User: The target is the anti-adapter protein IraP from Aeromonas.

Target sequence: MRKADNKIIAVIEGMASAAQQQQNDAVLLLHALKAASAIVEGMRGEEARELEQLIDASISVTMRTLDHSVISRNELHEATLNIGVLLQNQQVRINDRDITHDHRQ

Starting minibinder: MSKEEQIKVLKKYLKEAHDQLERYEKELEELEEEIEEDDDGEDLEEYAEQIETSIFLVIVVIMYLEAVLEYLQ

In silico complex, binder last:
């Protein structure tokens, strides 16, 4: 086997391993979102209904991430960004807390 | 499921989501250093975009988990 072919094979194997890890991570996120949706479903109030709708939309995006055989990664990226914009527009700070500011330190 | 059990489940998932975020952020940082060393790294840039998408999705999930926790507490 030529050295160039070995490099190509190594790249393909690395991409397959990364794809499997991304799929496993998406399954965990899906379970987390489903648990959150079930909890919010039991809550009262219009704010709980709005949060439930956003969580359900995120479940749909996460399921598209799991089904990458049909949808291009650019479409998934765009859909994920659109959900993030909707979150920022509706997620005004819960009781003056900025939930996103500490993720990076 | 009781309120306390709901909080415990959400905190468990929140920890797992934070662990995912730390992995992706470290991987992206290492990849960006590799891209700086390789001017022809178009495949690496596509991979970096995939990691950025995963980071964004994880952050969105963390925000939802924290929002639901706030309503419970």
């Amino acid at each position: 086997m030529r050295k160039a072919d070995n490099k190509i094979i190594a790249v393909i194997e690395g991409m397959a391993s990364a794809a499997q890890q991304q799929q496993n991570d998406a399954v965990l996120l899906l379970h987390a979102l489903k648990a959150a949706s079930a909890i919010v479903e039991g809550m009262r109030g219009e704010e709980a209904r709005e949060l439930e709708q956003l969580i359900d939309a995120s479940i749909s995006v996460t399921m598209r991430t799991l089904d990458h055989s049909v949808i291009s990664r650019n479409e998934l990226h765009e859909a994920t960004l659109n959900i993030g914009v909707l979150l920022q527009n509706q997620q005004v700070r819960i009781n003056d807390r900025d939930i996103t500011h500490d993720h990076r330190q | 499921m009781s309120k306390e059990e709901q909080i415990k489940v959400l905190k468990k998932y929140l920890k797992e989501a934070h662990d995912q975020l730390e992995r992706y952020e470290k991987e992206l940082e290492e990849l960006e250093e590799e891209i700086e060393e390789d001017d022809d790294g178009e495949d690496l840039e596509e991979y970096a975009e995939q990691i950025e998408t995963s980071i964004f999705l994880v952050i969105v999930v963390i925000m939802y988990l924290e929002a639901v926790l706030e309503y419970l507490q």

Advisor: Every structure and binding outcome discussed here comes from computation rather than experiment.

User: With the starting binder as the reference, is Y47N/S54A/Y71R predicted to gain or lose affinity? In its second helix, Y47 rests on target A18, S54 grazes target Q22, and Y71 touches target M43 and hydrogen-bonds to E47.

Advisor: It loses predicted affinity. R71 pairs with target E50 and touches L51, but N47 and A54 make no lasting contact. The binder shifts, and its F56 and V60 lose contacts, which may outweigh the new salt bridge.

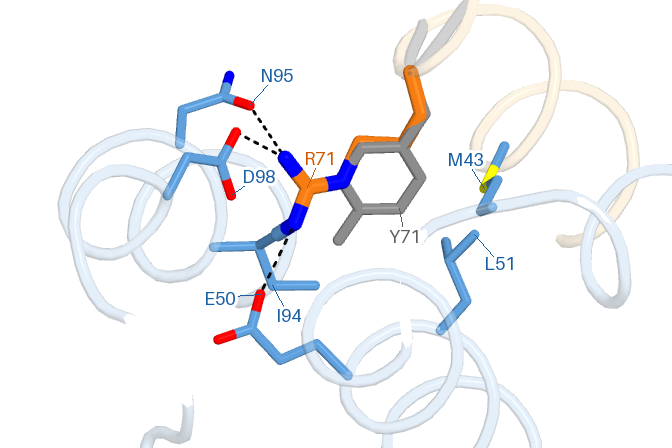
Y71R near target M43, E50 and L51, with the old binder overlaid on the new pose, the old side chain gray, the new orange and target residues blue. Only one of the repeated predictions is pictured each time, with dashes for its possible hydrogen bonds; the text goes by what most predictions agree on, which may be fewer bonds.

User: Does H18Q/Q20N/E66R show enhanced predicted affinity? Binder H18 and E66 lack steady contacts, while first-helix Q20 touches target L29 and hydrogen-bonds to the D25 backbone.

Advisor: No, greatly diminished. The binder cannot be placed reliably, so there are no contacts to interpret. The shorter asparagine might fall short of target D25, but any of the substitutions could be responsible.

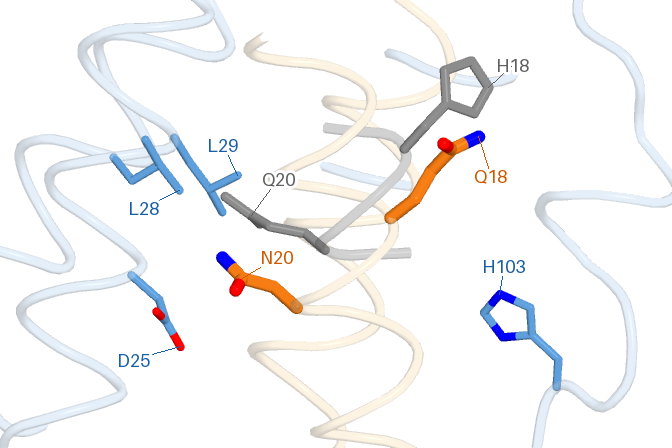
Q20N and H18Q with target D25, L28 and L29.

User: Does L10M/Y24T/E25D improve modelled binding, or is it a liability? In the binder's first helix, L10 touches target A36 and I39, Y24 hydrogen-bonds to target D25, and E25 makes no steady contact.

Advisor: It's a predicted liability. M10 adds target A35, but T24 appears too short to keep the hydrogen bond, and binder D25 stays unengaged. The pose moves, pulling binder F56 off target T80 and G84.

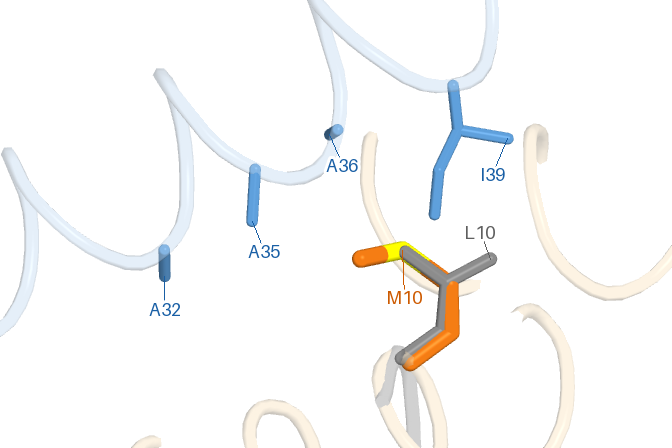
L10M near target A35, A36 and I39, with the old binder overlaid on the new pose.

User: Does E27Y/G41M/Y64I undermine the reference's predicted binding? Binder E27 and loop residue G41 are unengaged. Second-helix Y64 touches target L51, L54, I55 and L87 and hydrogen-bonds to S58 and the L54 backbone.

Advisor: No, it builds on it by a large predicted margin and becomes the reference. Y27 reaches target A18, M41 has no steady partner, and I64 touches L54 and I55. As the binder resettles, its F56 gains target I83 and its L57 gains V61 and T62. A smaller residue at 64 may let the helix seat better despite the lost hydrogen bonds, though no substitution is isolated.

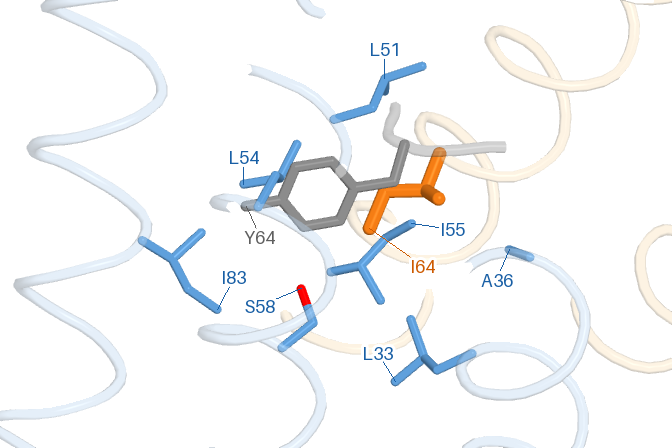
Y64I among target L51, L54, I55 and S58.

User: What does Q20I/V60Q/I64Y do to the complex's predicted strength? Binder Q20 still engages target D25 and L29, V60 lies against L54 and I83, and I64 against L54 and I55.

Advisor: It weakens it in the model. I20 keeps both neighbors without the hydrogen bond, Q60 only brushes target S58, and Y64 adds S58. The pose shifts and binder F56 loses target T80 and I83. A polar residue and a bulky ring probably suit this hydrophobic patch poorly.

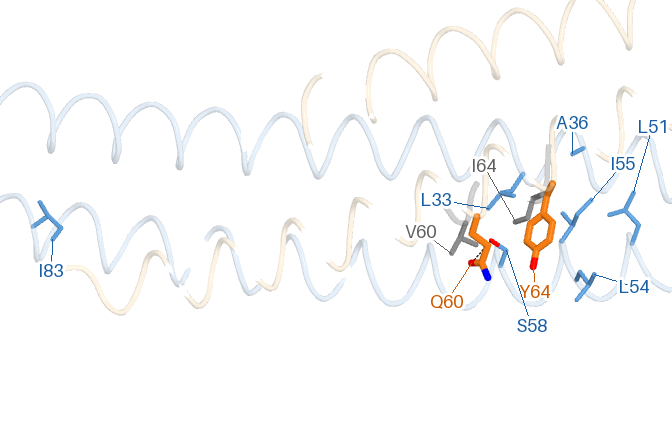
I64Y and V60Q near target L54, I55, S58 and I83.

User: Tell me what Q20I/D38Y/Y47N does to predicted affinity. Binder Q20 hydrogen-bonds to the target D25 backbone, loop residue D38 is unengaged, and Y47 skims target M15, A18, A19 and Q22.

Advisor: It raises predicted affinity, and this variant becomes the reference. I20 touches target D25 and L29, Y38 covers K7 and I8, and N47 meets M15. Binder M41, D43 and L44 also gain target I12, M15 and V11, respectively. The wider hydrophobic interface plausibly helps. Q20I and Y47N each appeared in a losing variant, so context seems to matter.

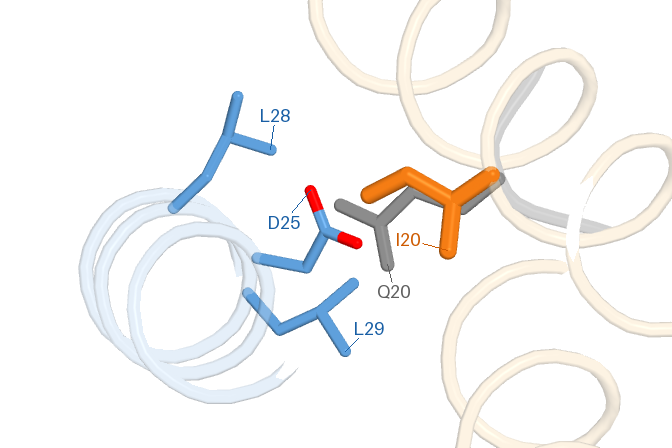
Q20I beside target D25, L28 and L29.

User: Is D43P/L44I/Y71R expected to gain or lose affinity? Early in the binder's second helix, D43 touches target M15 and L44 touches V11 and M15. At the far end, Y71 meets target M43 and E47.

Advisor: Neither; predicted affinity is about unchanged, and the reference stays. P43 only grazes M15, while I44 preserves both hydrophobic contacts. R71 keeps M43 and forms a salt bridge with E47, but the nearby positive charge of target R97 may offset that.

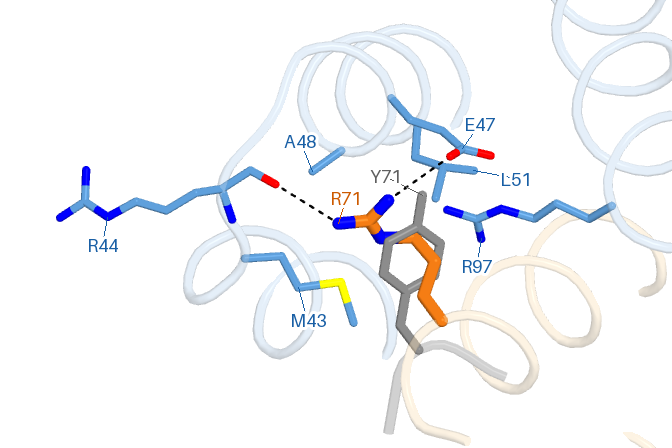
Y71R near target M43, E47 and R97.

User: Does Q6M/E37Y/I64W show enhanced affinity in the model? Binder Q6 touches target I39, E37 forms a salt bridge with K7, and I64 sits against L51, L54 and I55.

Advisor: No, the predicted affinity is diminished. M6 keeps I39, but Y37 gives up the salt bridge. W64 adds target L33, L87 and a hydrogen bond to S58, yet binder F56, L57 and V60 each lose a contact. The large ring may gain its partners at its neighbors' expense.

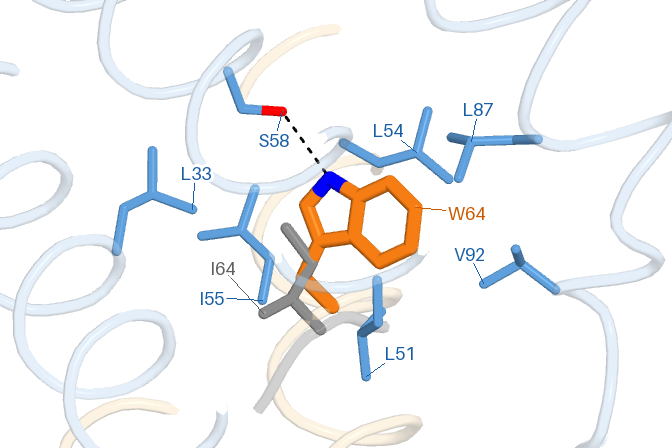
I64W among target L33, L51, L54, I55, S58 and L87.

User: Does Y27A/L65S/Y71H help predicted binding, or is it a liability? Binder Y27 rests on target A18, L65 skims A32 and A36, and Y71 touches M43 and E47.

Advisor: It's a liability in the model. A27 and S65 make no steady contact, and H71 retains only M43. All three side chains shrink, so lost packing is a reasonable explanation.

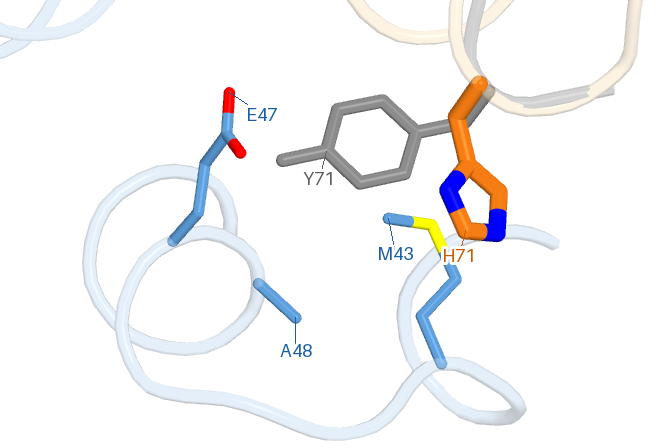
Y71H near target M43, E47 and A48.

User: Does I20L/L44N/L65Q undermine the reference's modelled binding? Binder I20 touches target D25 and L29, L44 covers V11 and M15, and L65 lightly meets A32 and A36.

Advisor: Yes, it is predicted to undermine it severely. L20 keeps the same partners and Q65 hydrogen-bonds to the target A32 backbone, but N44 disengages. Binder Y27 and E34 also lose target A18 and V11. Replacing leucines with polar amides beside nonpolar surface is probably costly.

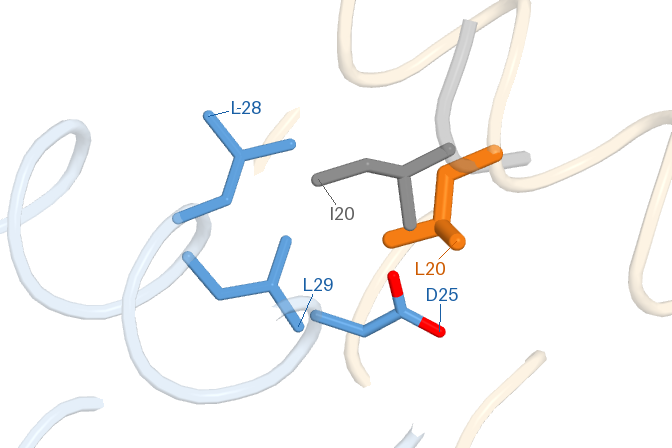
I20L beside target D25, L28 and L29.

User: What does Y13L/R23Y/V61Y do to the modelled strength of the complex? Binder Y13 spans target H31, A32 and A35, R23 touches Q21 and pairs with D25, and V61 meets L29 and L33.

Advisor: The prediction is a much weaker complex. L13 keeps only A32, Y23 keeps Q21 without the salt bridge, and Y61 adds A32. Binder I20 loses target L29 and L57 loses T62. The missing charge pair and crowding at 61 could both contribute.

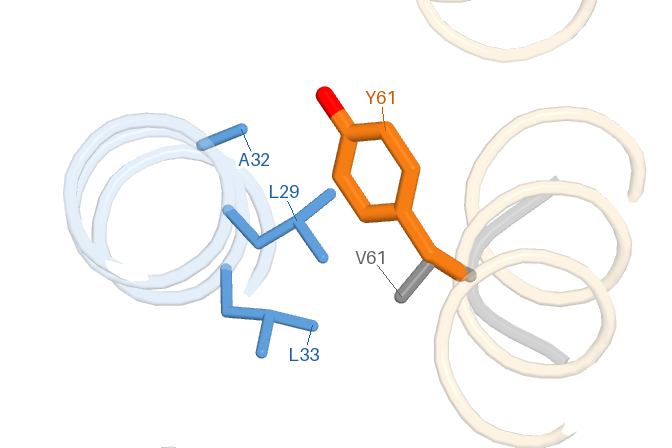
V61Y against target L29, A32 and L33.

User: Tell me what Y13Q/Y38I/N47D does to computed affinity. Binder Y13 lies across target H31, A32 and A35, Y38 covers K7 and I8, and N47 touches M15.

Advisor: It leaves predicted affinity about unchanged, so the reference stands. Q13 retains only A32, I38 touches target K7 and V11, and D47 keeps M15. Neither tyrosine seems essential here, which suggests that losing the ring at 13 does not alone explain the previous variant.

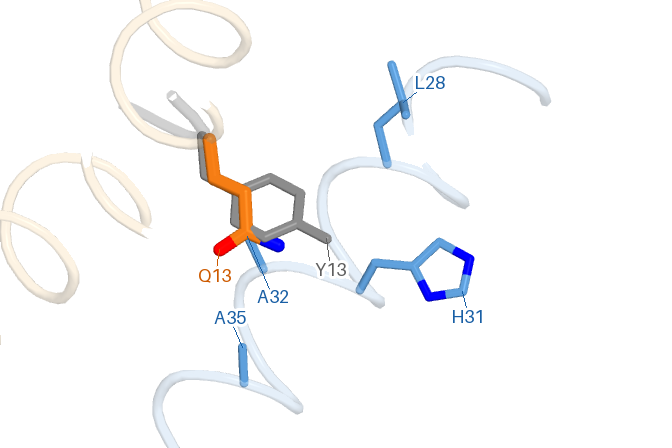
Y13Q near target H31, A32 and A35.

User: Does E34L/Q50H/L57I gain or lose predicted affinity? Binder E34, in the first helix, touches target V11. In the second, Q50 grazes target Q22 and T65, and L57 meets V61 and T62.

Advisor: Neither; it is predicted to match the reference, which stays. L34 adds target K7 and I8, H50 hydrogen-bonds to Q22 and the T65 backbone, and I57 keeps only V61. Binder M41 and L44 lose target I12 and V11, so gains and losses may cancel.

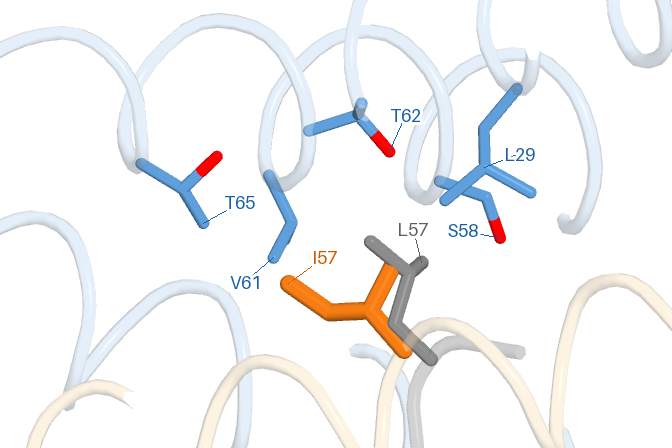
L57I near target V61, T62 and T65.

User: Does Y27F/L57F/V68A show enhanced predicted affinity? Binder Y27 touches target A18, L57 touches V61 and T62, and V68, late in the second helix, rests on I39 and V40.

Advisor: No, it is diminished in the model. F27 spreads over target G14, M15 and A18, and F57 reaches L29, S58, V61 and I83. However, A68 only brushes V40 and L51, and binder M41, D43 and I51 lose contacts. The rings apparently cannot compensate for thinner packing elsewhere, and may disturb it themselves.

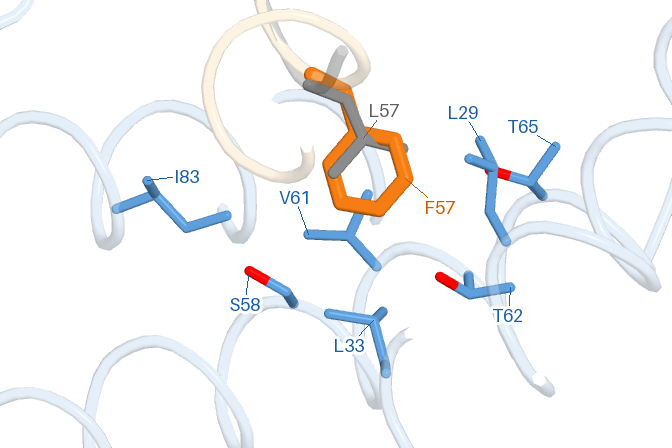
L57F among target L29, S58, V61 and I83.

User: Is L57S/I64V/V68M a predicted improvement or a liability? Binder L57 meets target V61 and T62, I64 meets L51, L54 and I55, and V68 meets I39 and V40.

Advisor: Neither; it's neutral in the model and is not carried forward. S57 makes only glancing contacts, V64 keeps L54 and I55, and M68 lies on A36 and I39. Valine resembles isoleucine in its compact, branched shape, which may be what position 64 needs.

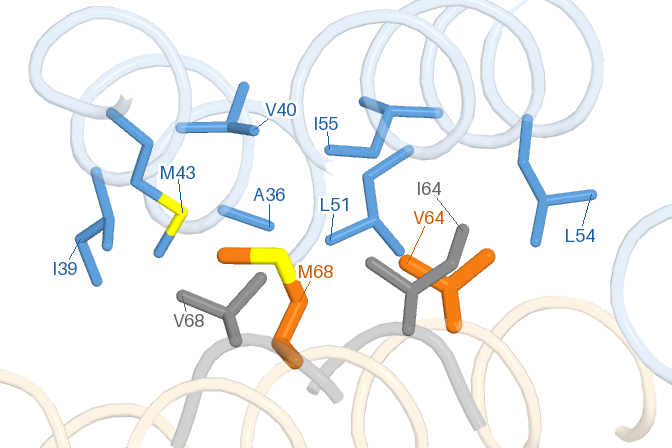
V68M and I64V near target A36, I39, L54 and I55.

User: Does I20Y/Y24K/I64M undermine the reference's predicted binding? Binder I20 touches target D25 and L29, Y24 touches Q22 and hydrogen-bonds to D25, and I64 contacts L51, L54 and I55.

Advisor: Yes, the predicted loss is large. Y20 keeps both partners, but K24 only skims D25 despite their opposite charges. M64 trades target L51 for S58 and L87, and binder F56 loses I83. The missing hydrogen bond and the longer side chain at 64 are both plausible causes.

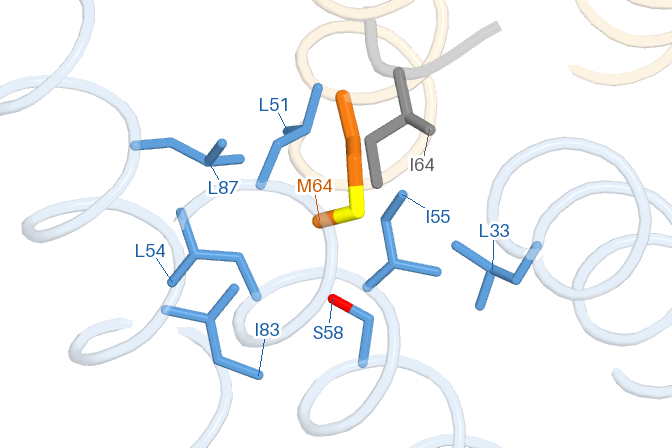
I64M among target L54, I55, S58 and L87.

User: What does Q6M/I51T/T53G do to the complex's computed strength? Binder Q6 touches target I39, while second-helix I51 and T53 touch Q22 and L76, respectively.

Advisor: Nothing notable is predicted, and the reference holds. M6 keeps I39, T51 hydrogen-bonds to Q22, and G53 has no side chain to reach L76. That contact seems dispensable, or the new hydrogen bond makes up for it.

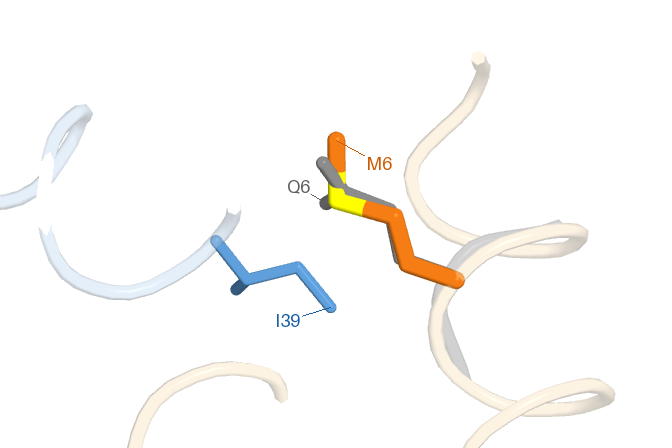
Q6M beside target I39.

User: Tell me what Y24Q/N47F/M63E does to predicted affinity. Binder Y24 touches target Q22 and hydrogen-bonds to D25, N47 meets M15, and M63 meets V92 in a target loop.

Advisor: It leaves modelled affinity about unchanged, so the reference stays. Q24 preserves the D25 hydrogen bond, F47 covers target M15, A18 and A19, and E63 touches L87. Since threonine and lysine at 24 lost that bond in weaker variants, it may matter more than the ring.

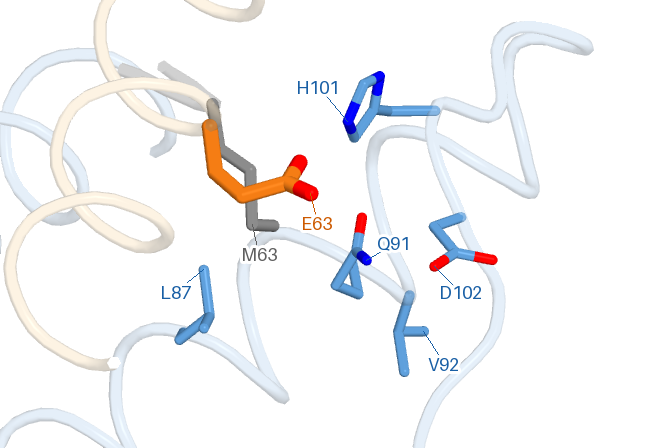
M63E near target L87, Q91 and V92.

User: Which design comes out best, and what does this target want?

Advisor: The best combines E27Y/G41M/Y64I with Q20I/D38Y/Y47N. Its interface is modelled with confidence, and it is predicted to bind far better than the start.

Final binder: MSKEEQIKVLKKYLKEAHDILERYEKYLEELEEEIEEYDDMEDLEENAEQIETSIFLVIVVIMILEAVLEYLQ

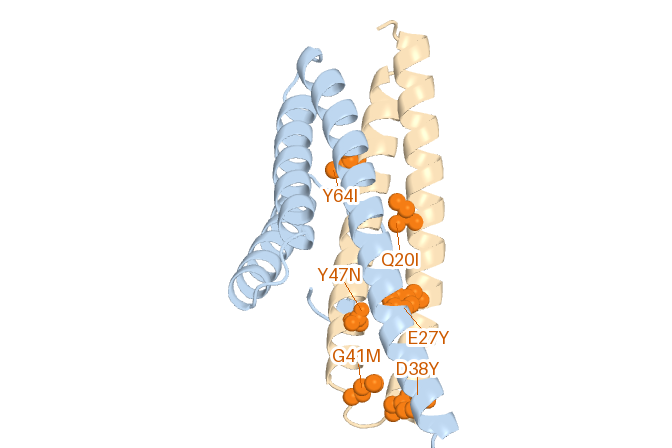
The whole final complex, with the target pale blue, the binder pale orange and side chains that differ from the start as orange spheres.

The predictions favor a broad hydrophobic interface, though substitutions always came in groups, so individual preferences are inferences. On the binder's second helix, they favor isoleucine or valine at 64 against target L54 and I55, valines at 60 and 61, and F56 seated on target T80, I83 and L87. They also favor keeping L65, and a nonpolar residue larger than alanine at 68 against target I39.

Around the binder's loop, they favor nonpolar surface at 38, 41 and 44, covering the target helix from K7 to M15. On the first helix, the best design places I20 on target L29 and Y27 on A18, while target D25 gets a salt bridge from R23 and a hydrogen bond from position 24, which tyrosine or glutamine can supply. Binder positions 47, 51, 53 and 63 appear more forgiving.

The predictions argue against long or aromatic side chains at 64, a ring at 61, polar residues at 44, 60 and 65, and giving up the polar contacts to target D25. They also disfavor adding local contacts at the cost of neighboring packing.